Q: The target is a cytidyltransferase-like domain-containing protein from Candidatus Doudnabacteria, possibly just one domain of it. Its sequence is: MKKVMVFGVFDLLHPGHISFLKQAKKLGNYLIVSIARDVNVKKTKGFSPVFSEKLRLKHVKDLKIAKKVILGALKNPMDHIQKEKPDVIALGYDQRDYIKNLKVQLHRNGLKTKVVRLKAFRPDRFKSSIMRKKRNN

The starting design is a 65-residue minibinder: MTLEEEFFRLLEKMSKSKNPKLRKFAKWVLKYGKKNFDEVTLKRIVNDLKQAIEYWEALEELEAQ

A model of the two together, with the target as the first chain:
Amino acid sequence: MKKVMVFGVFDLLHPGHISFLKQAKKLGNYLIVSIARDVNVKKTKGFSPVFSEKLRLKHVKDLKIAKKVILGALKNPMDHIQKEKPDVIALGYDQRDYIKNLKVQLHRNGLKTKVVRLKAFRPDRFKSSIMRKKRNN
Amino acid sequence: MTLEEEFFRLLEKMSKSKNPKLRKFAKWVLKYGKKNFDEVTLKRIVNDLKQAIEYWEALEELEAQ
């Protein structure tokens, strides 16, 4: 069993989120999704999600991509990382700033978890395709 | 157009989408979504809705070819 863990708000789900989850699933065979808590989103990003954390958890569960979907830790994400003991943590392109600190925290906690960055689903490339089609009309 | 007006315009557009997931999502935002947003939150939500609509419209357009 190869456990992969990802983190995110997953509020207004769209194909980019689904692509991210499917890419993460391919890194192993047991995908764990940690849903950011409402209070932590407000604290770190300055805004509130549209859906409550319980609804966001249900929405991600209903995609039937992940084996396990949990509410994230309120204080220290390492608590859940240590409990789940993932083999891989997959990060999106917009989560780069957390990589260095995450690797330090993994080492301090005796975890050999690999940190992998996933490719962004490129909405600008989709938009460019649409713009070319509109010009030809 | 105010941010609030644009928010509801985007929800109406999603409600009329050919994609049943977007229609269901718009219905859920209206029924279960948080009702009062500060301006910072509303601006982010409007941008996120625009992005989601663009992704779904792009996929629909490619599939029609």
């Amino acid at each position: 069993m190869k456990k992969v863990m990802v983190f995110g708000v997953f509020d207004l789900l769209h194909p980019g989120h689904i692509s991210f989850l499917k890419q993460a699933k391919k890194l192993g065979n047991y995908l764990i999704v940690s849903i950011a808590r409402d209070v932590n989103v407000k604290k770190t990003k300055g805004f509130s999600p549209v859906f409550s954390e319980k609804l966001r958890l249900k929405h991600v569960k209903d995609l039937k991509i992940a084996k396990k979907v949990i509410l994230g830790a309120l204080k220290n994400p390492m608590d859940h990382i240590q409990k789940e003991k993932p083999d891989v943590i997959a990060l999106g392109y917009d989560q780069r700033d957390y990589i260095k600190n995450l690797k330090v925290q993994l080492h301090r906690n005796g975890l050999k978890t690999k940190v992998v960055r996933l490719k962004a689903f490129r909405p600008d490339r989709f938009k460019s395709s649409i713009m070319r089609k509109k010009r030809n009309n | 157009m105010t941010l609030e007006e644009e928010f509801f315009r985007l929800l109406e557009k999603m409600s009329k989408s050919k994609n049943p997931k977007l229609r269901k999502f718009a219905k859920w935002v209206l029924k279960y979504g948080k009702k009062n947003f500060d301006e910072v939150t509303l601006k982010r939500i409007v941008n996120d809705l625009k992005q989601a609509i663009e992704y779904w419209e792009a996929l629909e357009e490619l599939e029609a070819q």

Which site does it occupy?

A: One part of the site runs along the target loop from F47 to F51, with L55 and H59 nearby. The other includes target L12 to G16 and the stretch from F121 to I130. The binder meets them with its second and third helices and the connecting loop. All structures and binding changes here are computed predictions, not measurements.

Q: Does K to R at position 34 favour or disfavour binding?

A: It is predicted to favour binding, and the replacement is carried forward. In the binder's connecting loop, K34 rests on target S48 and forms a backbone hydrogen bond with V50. Arginine keeps that bond and adds a salt bridge to target D38 and a hydrogen bond to the P49 backbone. Its broad charged tip offers several hydrogen bond donors, which may explain the gain.

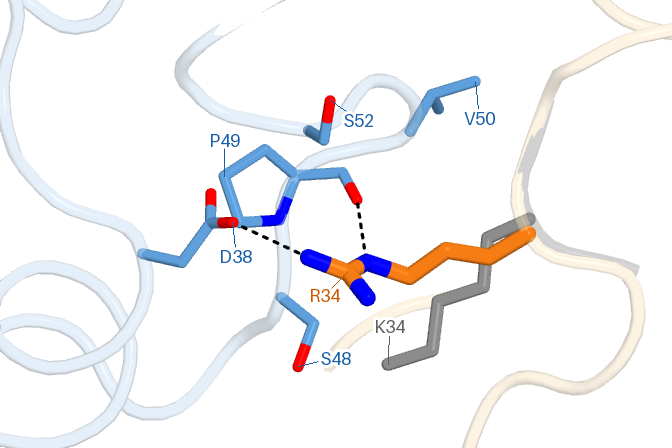
K to R at position 34, with the old side chain gray, the new one orange, and target D38, S48, P49 and V50 blue. These views use one predicted model apiece and draw its polar contacts as dashes; the text follows the consensus of the predictions, so the two can differ.

Q: With T to Q at position 41, would the binder hold on more firmly?

A: No, less firmly than the best design so far, according to the prediction. T41, in the third helix, touches target F47 and S48 and hydrogen bonds to the S48 backbone. Glutamine keeps only the F47 contact, probably because its polar group sits too far out to make that bond.

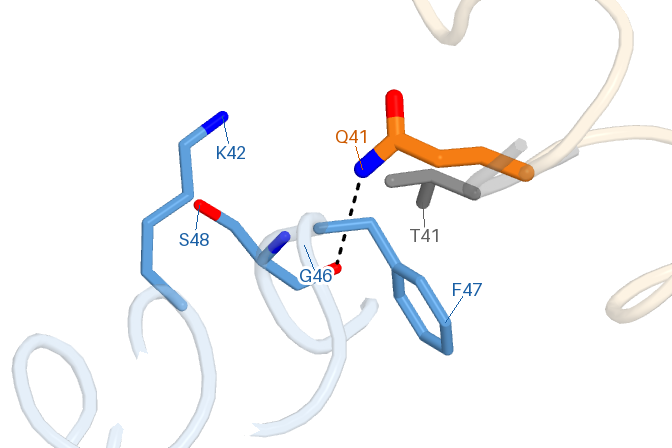
T to Q at position 41, beside target F47 and S48.

Q: Would W to I at position 56 likely compromise the hold?

A: Yes, the predicted loss is large. W56, in the third helix, lies against target H14 and P15. The isoleucine variant cannot be placed reliably on the target, so its contacts are unknown. A small branched side chain presumably cannot replace the broad ring surface.

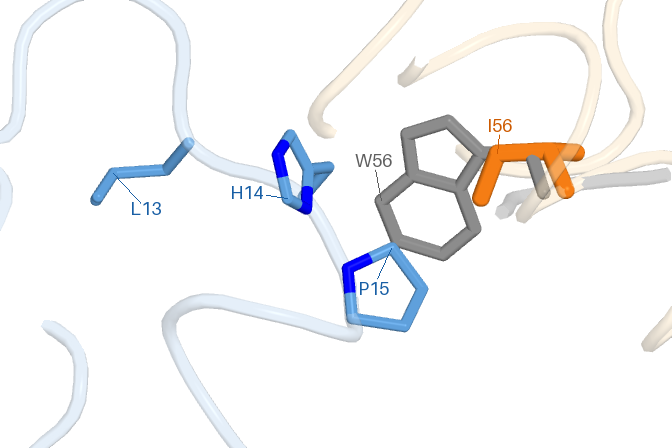
W to I at position 56, overlaid on the earlier design's pose beside target L13, H14 and P15.

Q: How does T to S at position 41 bear on binding?

A: It favours predicted binding, and this variant becomes the best design so far. Serine keeps threonine's contact with target F47 and its hydrogen bond to the S48 backbone, though it no longer packs against S48. Together with the glutamine result, this suggests that a short hydroxyl side chain suits the spot. The contacts do not show why dropping the methyl group helps.

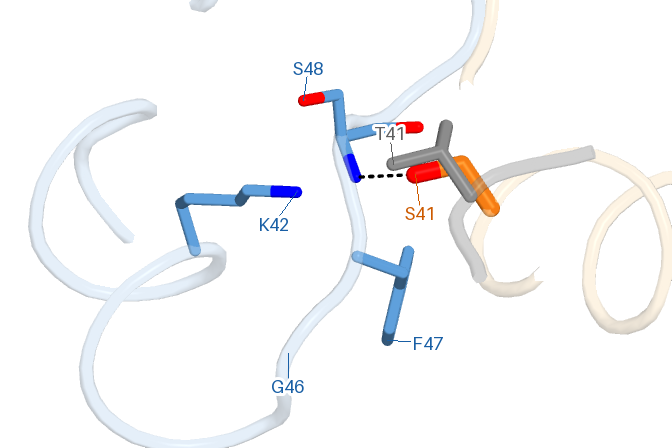
T to S at position 41, beside target F47 and S48.

Q: Would R to Q at position 44 give a firmer hold?

A: No, a weaker one is expected. Both side chains reach from the third helix to target F47, but binder R34 loses its contact with target S48. Arginine's flat, positive end may suit the aromatic ring better than a shorter, neutral amide does.

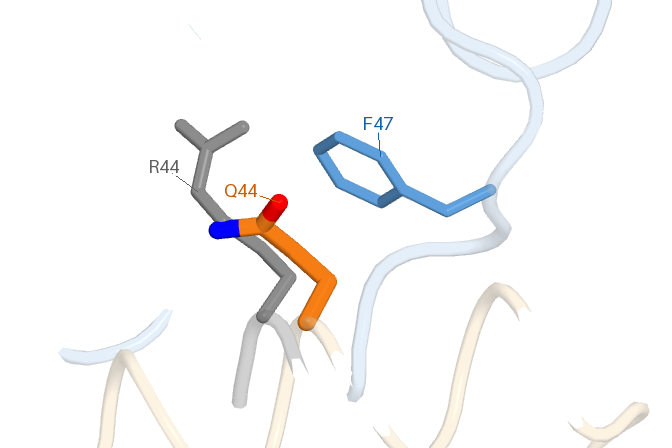
R to Q at position 44, beside target F47.

Q: Is I to L at position 45 likely to compromise binding?

A: Yes, the modelled hold loosens. Either residue touches target V50 from the third helix. Elsewhere, binder R34 gains packing against V50, while binder Y32 loses target F51. Since the two side chains are equal in size, the position of the branch probably matters to the fit.

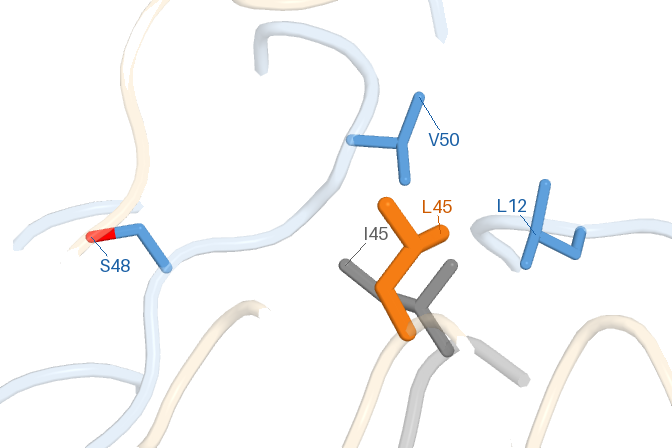
I to L at position 45, near target L12, S48 and V50.

Q: Does E to F at position 54 help or hinder binding?

A: It is predicted to do neither, so E54 stays. Glutamate at this third-helix position touches target P123, and phenylalanine also reaches D124 and K127. Binder W56 gains a hydrogen bond to the target's L13 backbone, but binder Y55 loses one to the F121 backbone. These changes may offset each other.

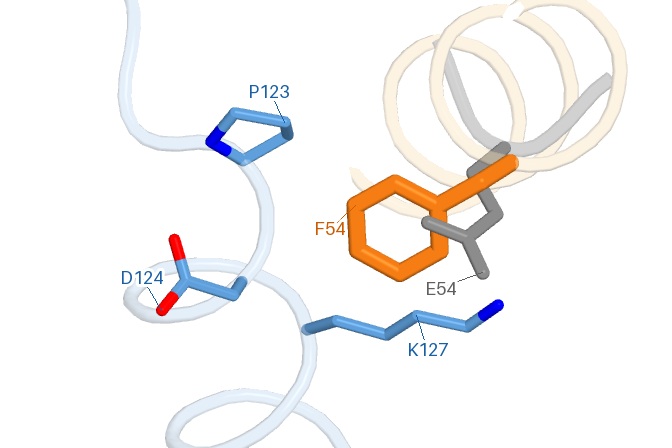
E to F at position 54, beside target P123, D124 and K127.

Q: Would the binder grip more firmly with W to Y at position 56?

A: No, the computed grip is weaker. Tyrosine preserves the contacts with target H14 and P15 and makes a hydrogen bond to the L13 backbone, while binder Y32 loses target F51. The setback is smaller than with isoleucine, suggesting that an aromatic ring helps and that tryptophan's larger one fits best.

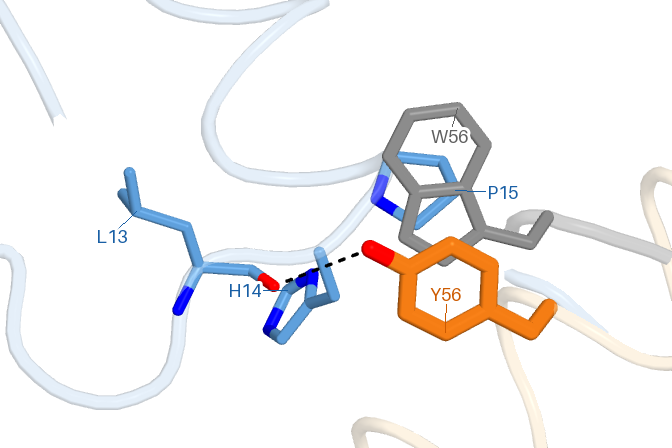
W to Y at position 56, beside target L13, H14 and P15.

Q: Would R to V at position 34 put the hold at risk?

A: Yes, it is predicted to weaken it. The backbone bond to target V50 survives, as it needs no particular side chain. The S48 contact and the hydrogen bond to the target's P49 backbone disappear, a likely cost of valine being short and nonpolar.

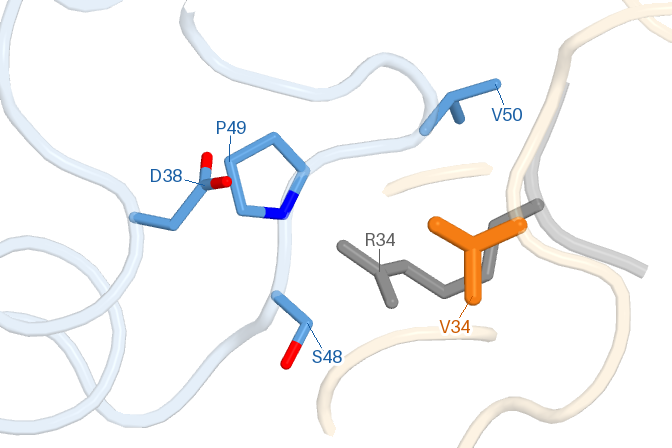
R to V at position 34, near target D38, S48, P49 and V50.

Q: Is E to D at position 54 favourable or unfavourable?

A: Neither, in the prediction, and it is not kept. The shorter acid trades contact with target P123 for a salt bridge to K127. Such bridges often add little where water competes for the charges, which may be the case here.

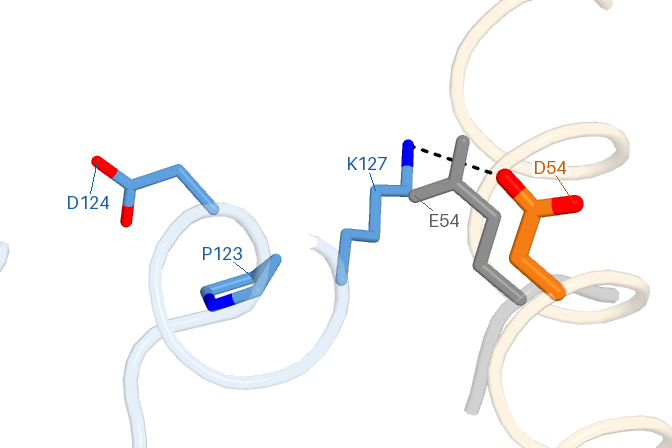
E to D at position 54, beside target P123, D124 and K127.

Q: Would F to Y at position 37 make the binder hold more firmly?

A: No, it is expected to hold about as firmly as before, so F37 remains. In the connecting loop, either ring lies against target V50. The added hydroxyl finds no target partner, so the ring seems to be the useful part.

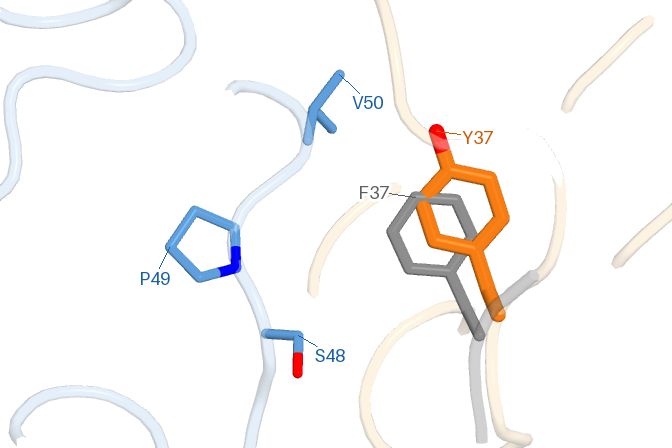
F to Y at position 37, near target S48, P49 and V50.

Q: Would W to E at position 28 likely compromise the hold?

A: Unlikely; the predicted hold tightens, and E28 joins R34 and S41 in the best design so far. W28, in the second helix, rests against target F51 and H59. Glutamate keeps both contacts and adds a hydrogen bond to H59, although binder Y32 loses F51. Giving the histidine a polar partner appears to be worth more than covering it with a large ring.

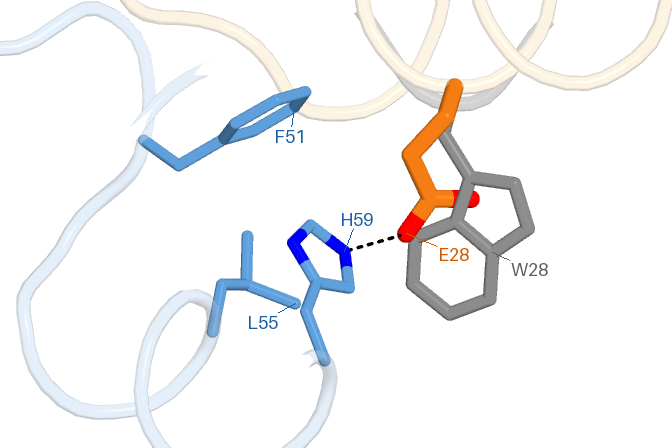
W to E at position 28, beside target F51, L55 and H59.

Q: Does A to Q at position 58 favour or disfavour binding?

A: It disfavours modelled binding. A58, in the third helix, sits against target F126. Glutamine loses that contact and only grazes P123, and binder Y55 loses its hydrogen bond to the target's F121 backbone. The longer side chain may disturb how the helix settles here.

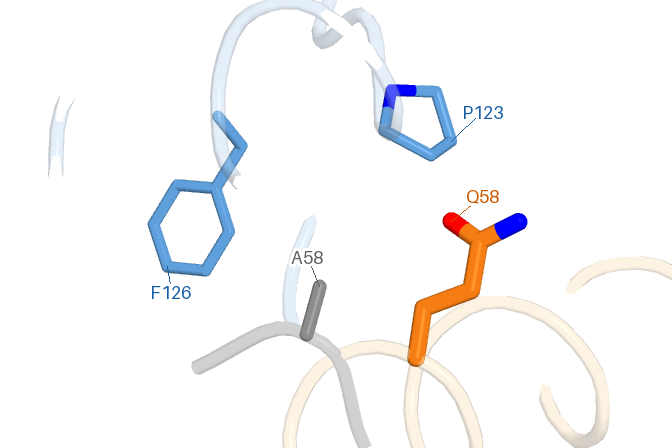
A to Q at position 58, near target P123 and F126.

Q: Would the hold be firmer with F to Y at position 25?

A: No, it is predicted to be about the same, and the replacement is not kept. The ring, in the second helix, exchanges target L12 for L13 and H59. Meanwhile binder R34 loses its salt bridge to target D38, and binder Y55 loses its bond to target F121 and its contact with F126, perhaps cancelling any benefit.

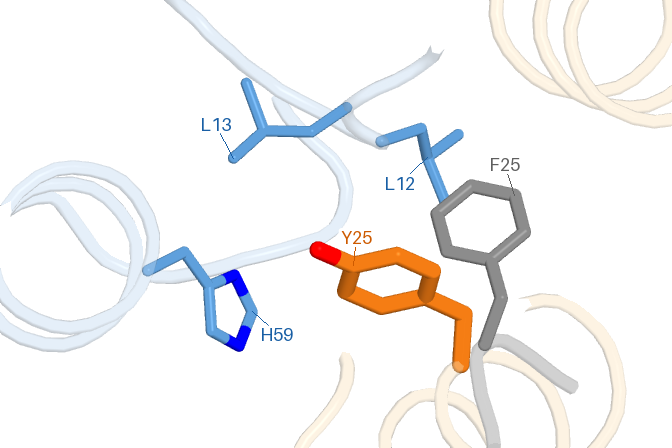
F to Y at position 25, beside target L12, L13 and H59.

Q: Is R to M at position 34 likely to loosen the hold?

A: Yes, that is the prediction. Methionine keeps the contact with target S48 and the V50 backbone bond, but loses the D38 salt bridge and the P49 hydrogen bond. With lysine and valine also behind arginine, neither length nor charge alone seems sufficient.

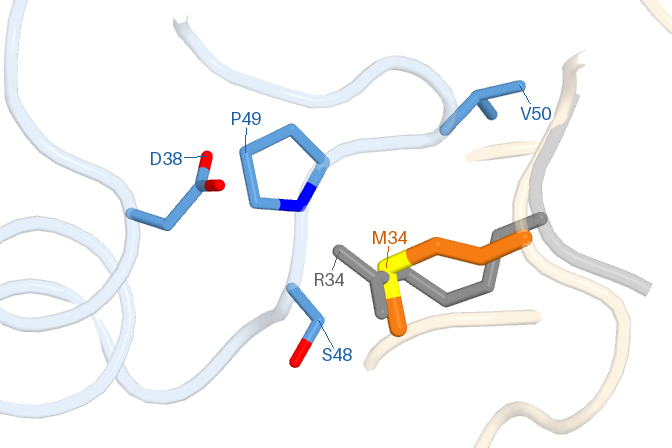
R to M at position 34, near target D38, S48, P49 and V50.

Q: What does E to P at position 54 do for binding?

A: It strongly disfavours predicted binding. In the best design so far, E54 only brushes target P123 and K127. Proline touches P123, and binder R34 loses its bridge to target D38. Since phenylalanine and aspartate are tolerated, the likely problem is the backbone: proline lacks the amide hydrogen a helix needs and could bend it beside binder Y55 and W56.

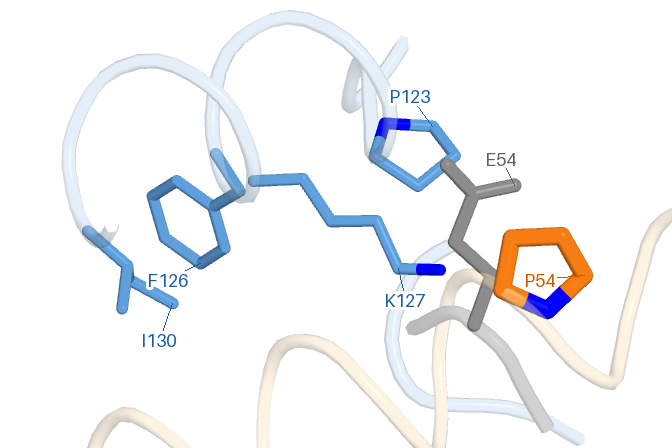
E to P at position 54, near target P123, F126, K127 and I130.

Q: Would F to M at position 25 secure the target more firmly?

A: Yes, more firmly in the prediction, and M25 is carried forward. Both residues touch target L12, while binder E28 loses its packing against target H59 and binder R34 loses its salt bridge. These contacts do not explain the gain, though flexible methionine may fit against L12 more comfortably than a rigid ring.

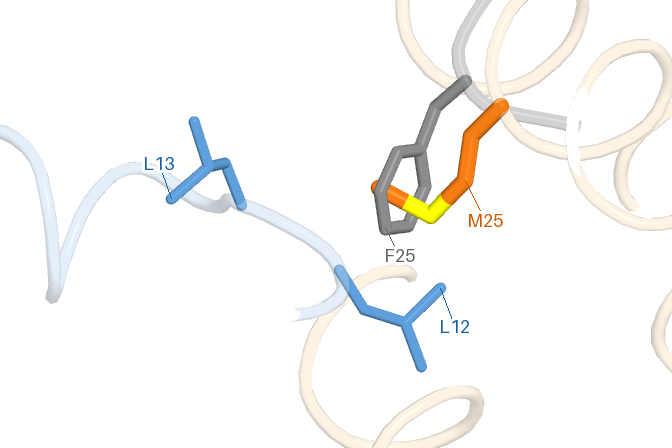
F to M at position 25, beside target L12 and L13.

Q: Would Q to E at position 51 compromise binding?

A: Unlikely; the computed hold stays about the same, and Q51 remains. Both residues hydrogen bond from the third helix to target H14, and glutamate also packs against it. Each has an oxygen that can accept the bond, so the charge seems to add little.

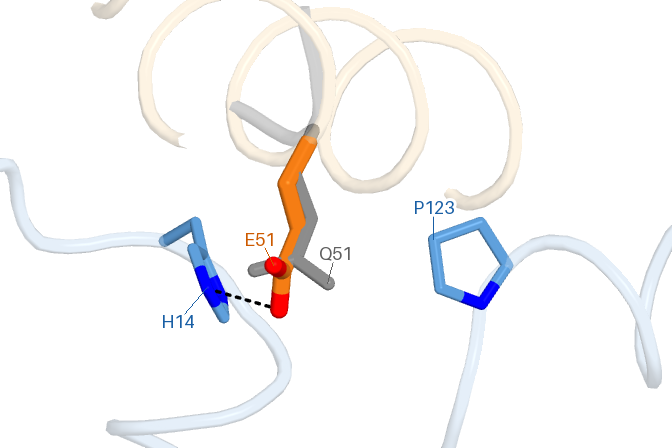
Q to E at position 51, near target H14 and P123.

Q: Does N to E at position 47 favour or disfavour binding?

A: It is expected to do neither, so N47 stays. Neither side chain makes a lasting target contact from this third-helix position, which probably explains the indifference.

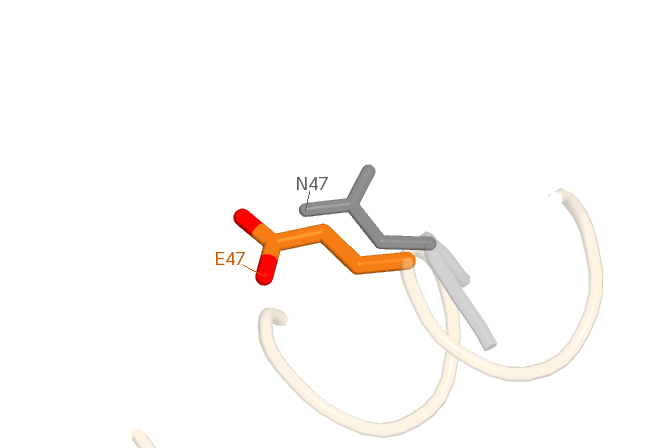
N to E at position 47, with no target residue close enough to be drawn.

Q: Which design is best overall?

A: The one combining F to M at position 25, W to E at position 28, K to R at position 34 and T to S at position 41. It is predicted to bind far better than the starting design, and its interface is modelled with confidence. Its sequence is: MTLEEEFFRLLEKMSKSKNPKLRKMAKEVLKYGRKNFDEVSLKRIVNDLKQAIEYWEALEELEAQ

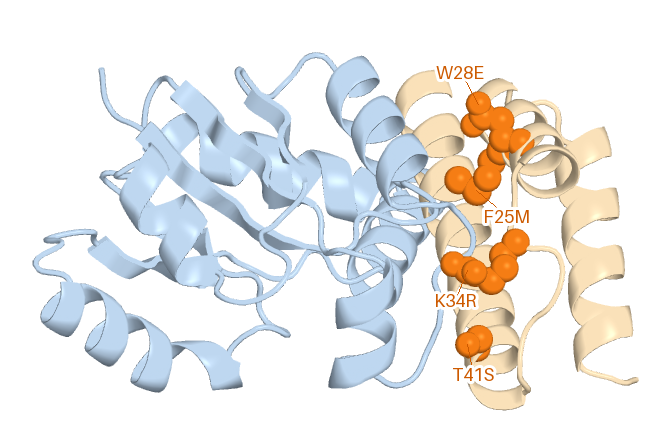
The final complex, with the target pale blue, the binder pale orange, and side chains that differ from the start as orange spheres.

Q: What does this target want from a binder?

A: Along the target's F47 to F51 loop, the predictions favour side chains that hydrogen bond to its backbone: arginine at binder position 34 and serine at 41. Beside them, they prefer binder R44 against target F47 and binder I45 against target V50, with either phenylalanine or tyrosine at 37. In the second helix, they favour methionine at 25 against target L12 and glutamate at 28 as a partner for target H59.

Over target H14 and P15, they favour tryptophan at binder position 56. Its neighbour Y55 makes broad contacts, though no variant tests it. Alanine is preferred to glutamine at 58, while positions 47, 51 and 54 allow some freedom.

The predictions argue most strongly against isoleucine at 56 and proline at 54, and also against side chains at 34 or 41 that give up their hydrogen bonds to the target's backbone.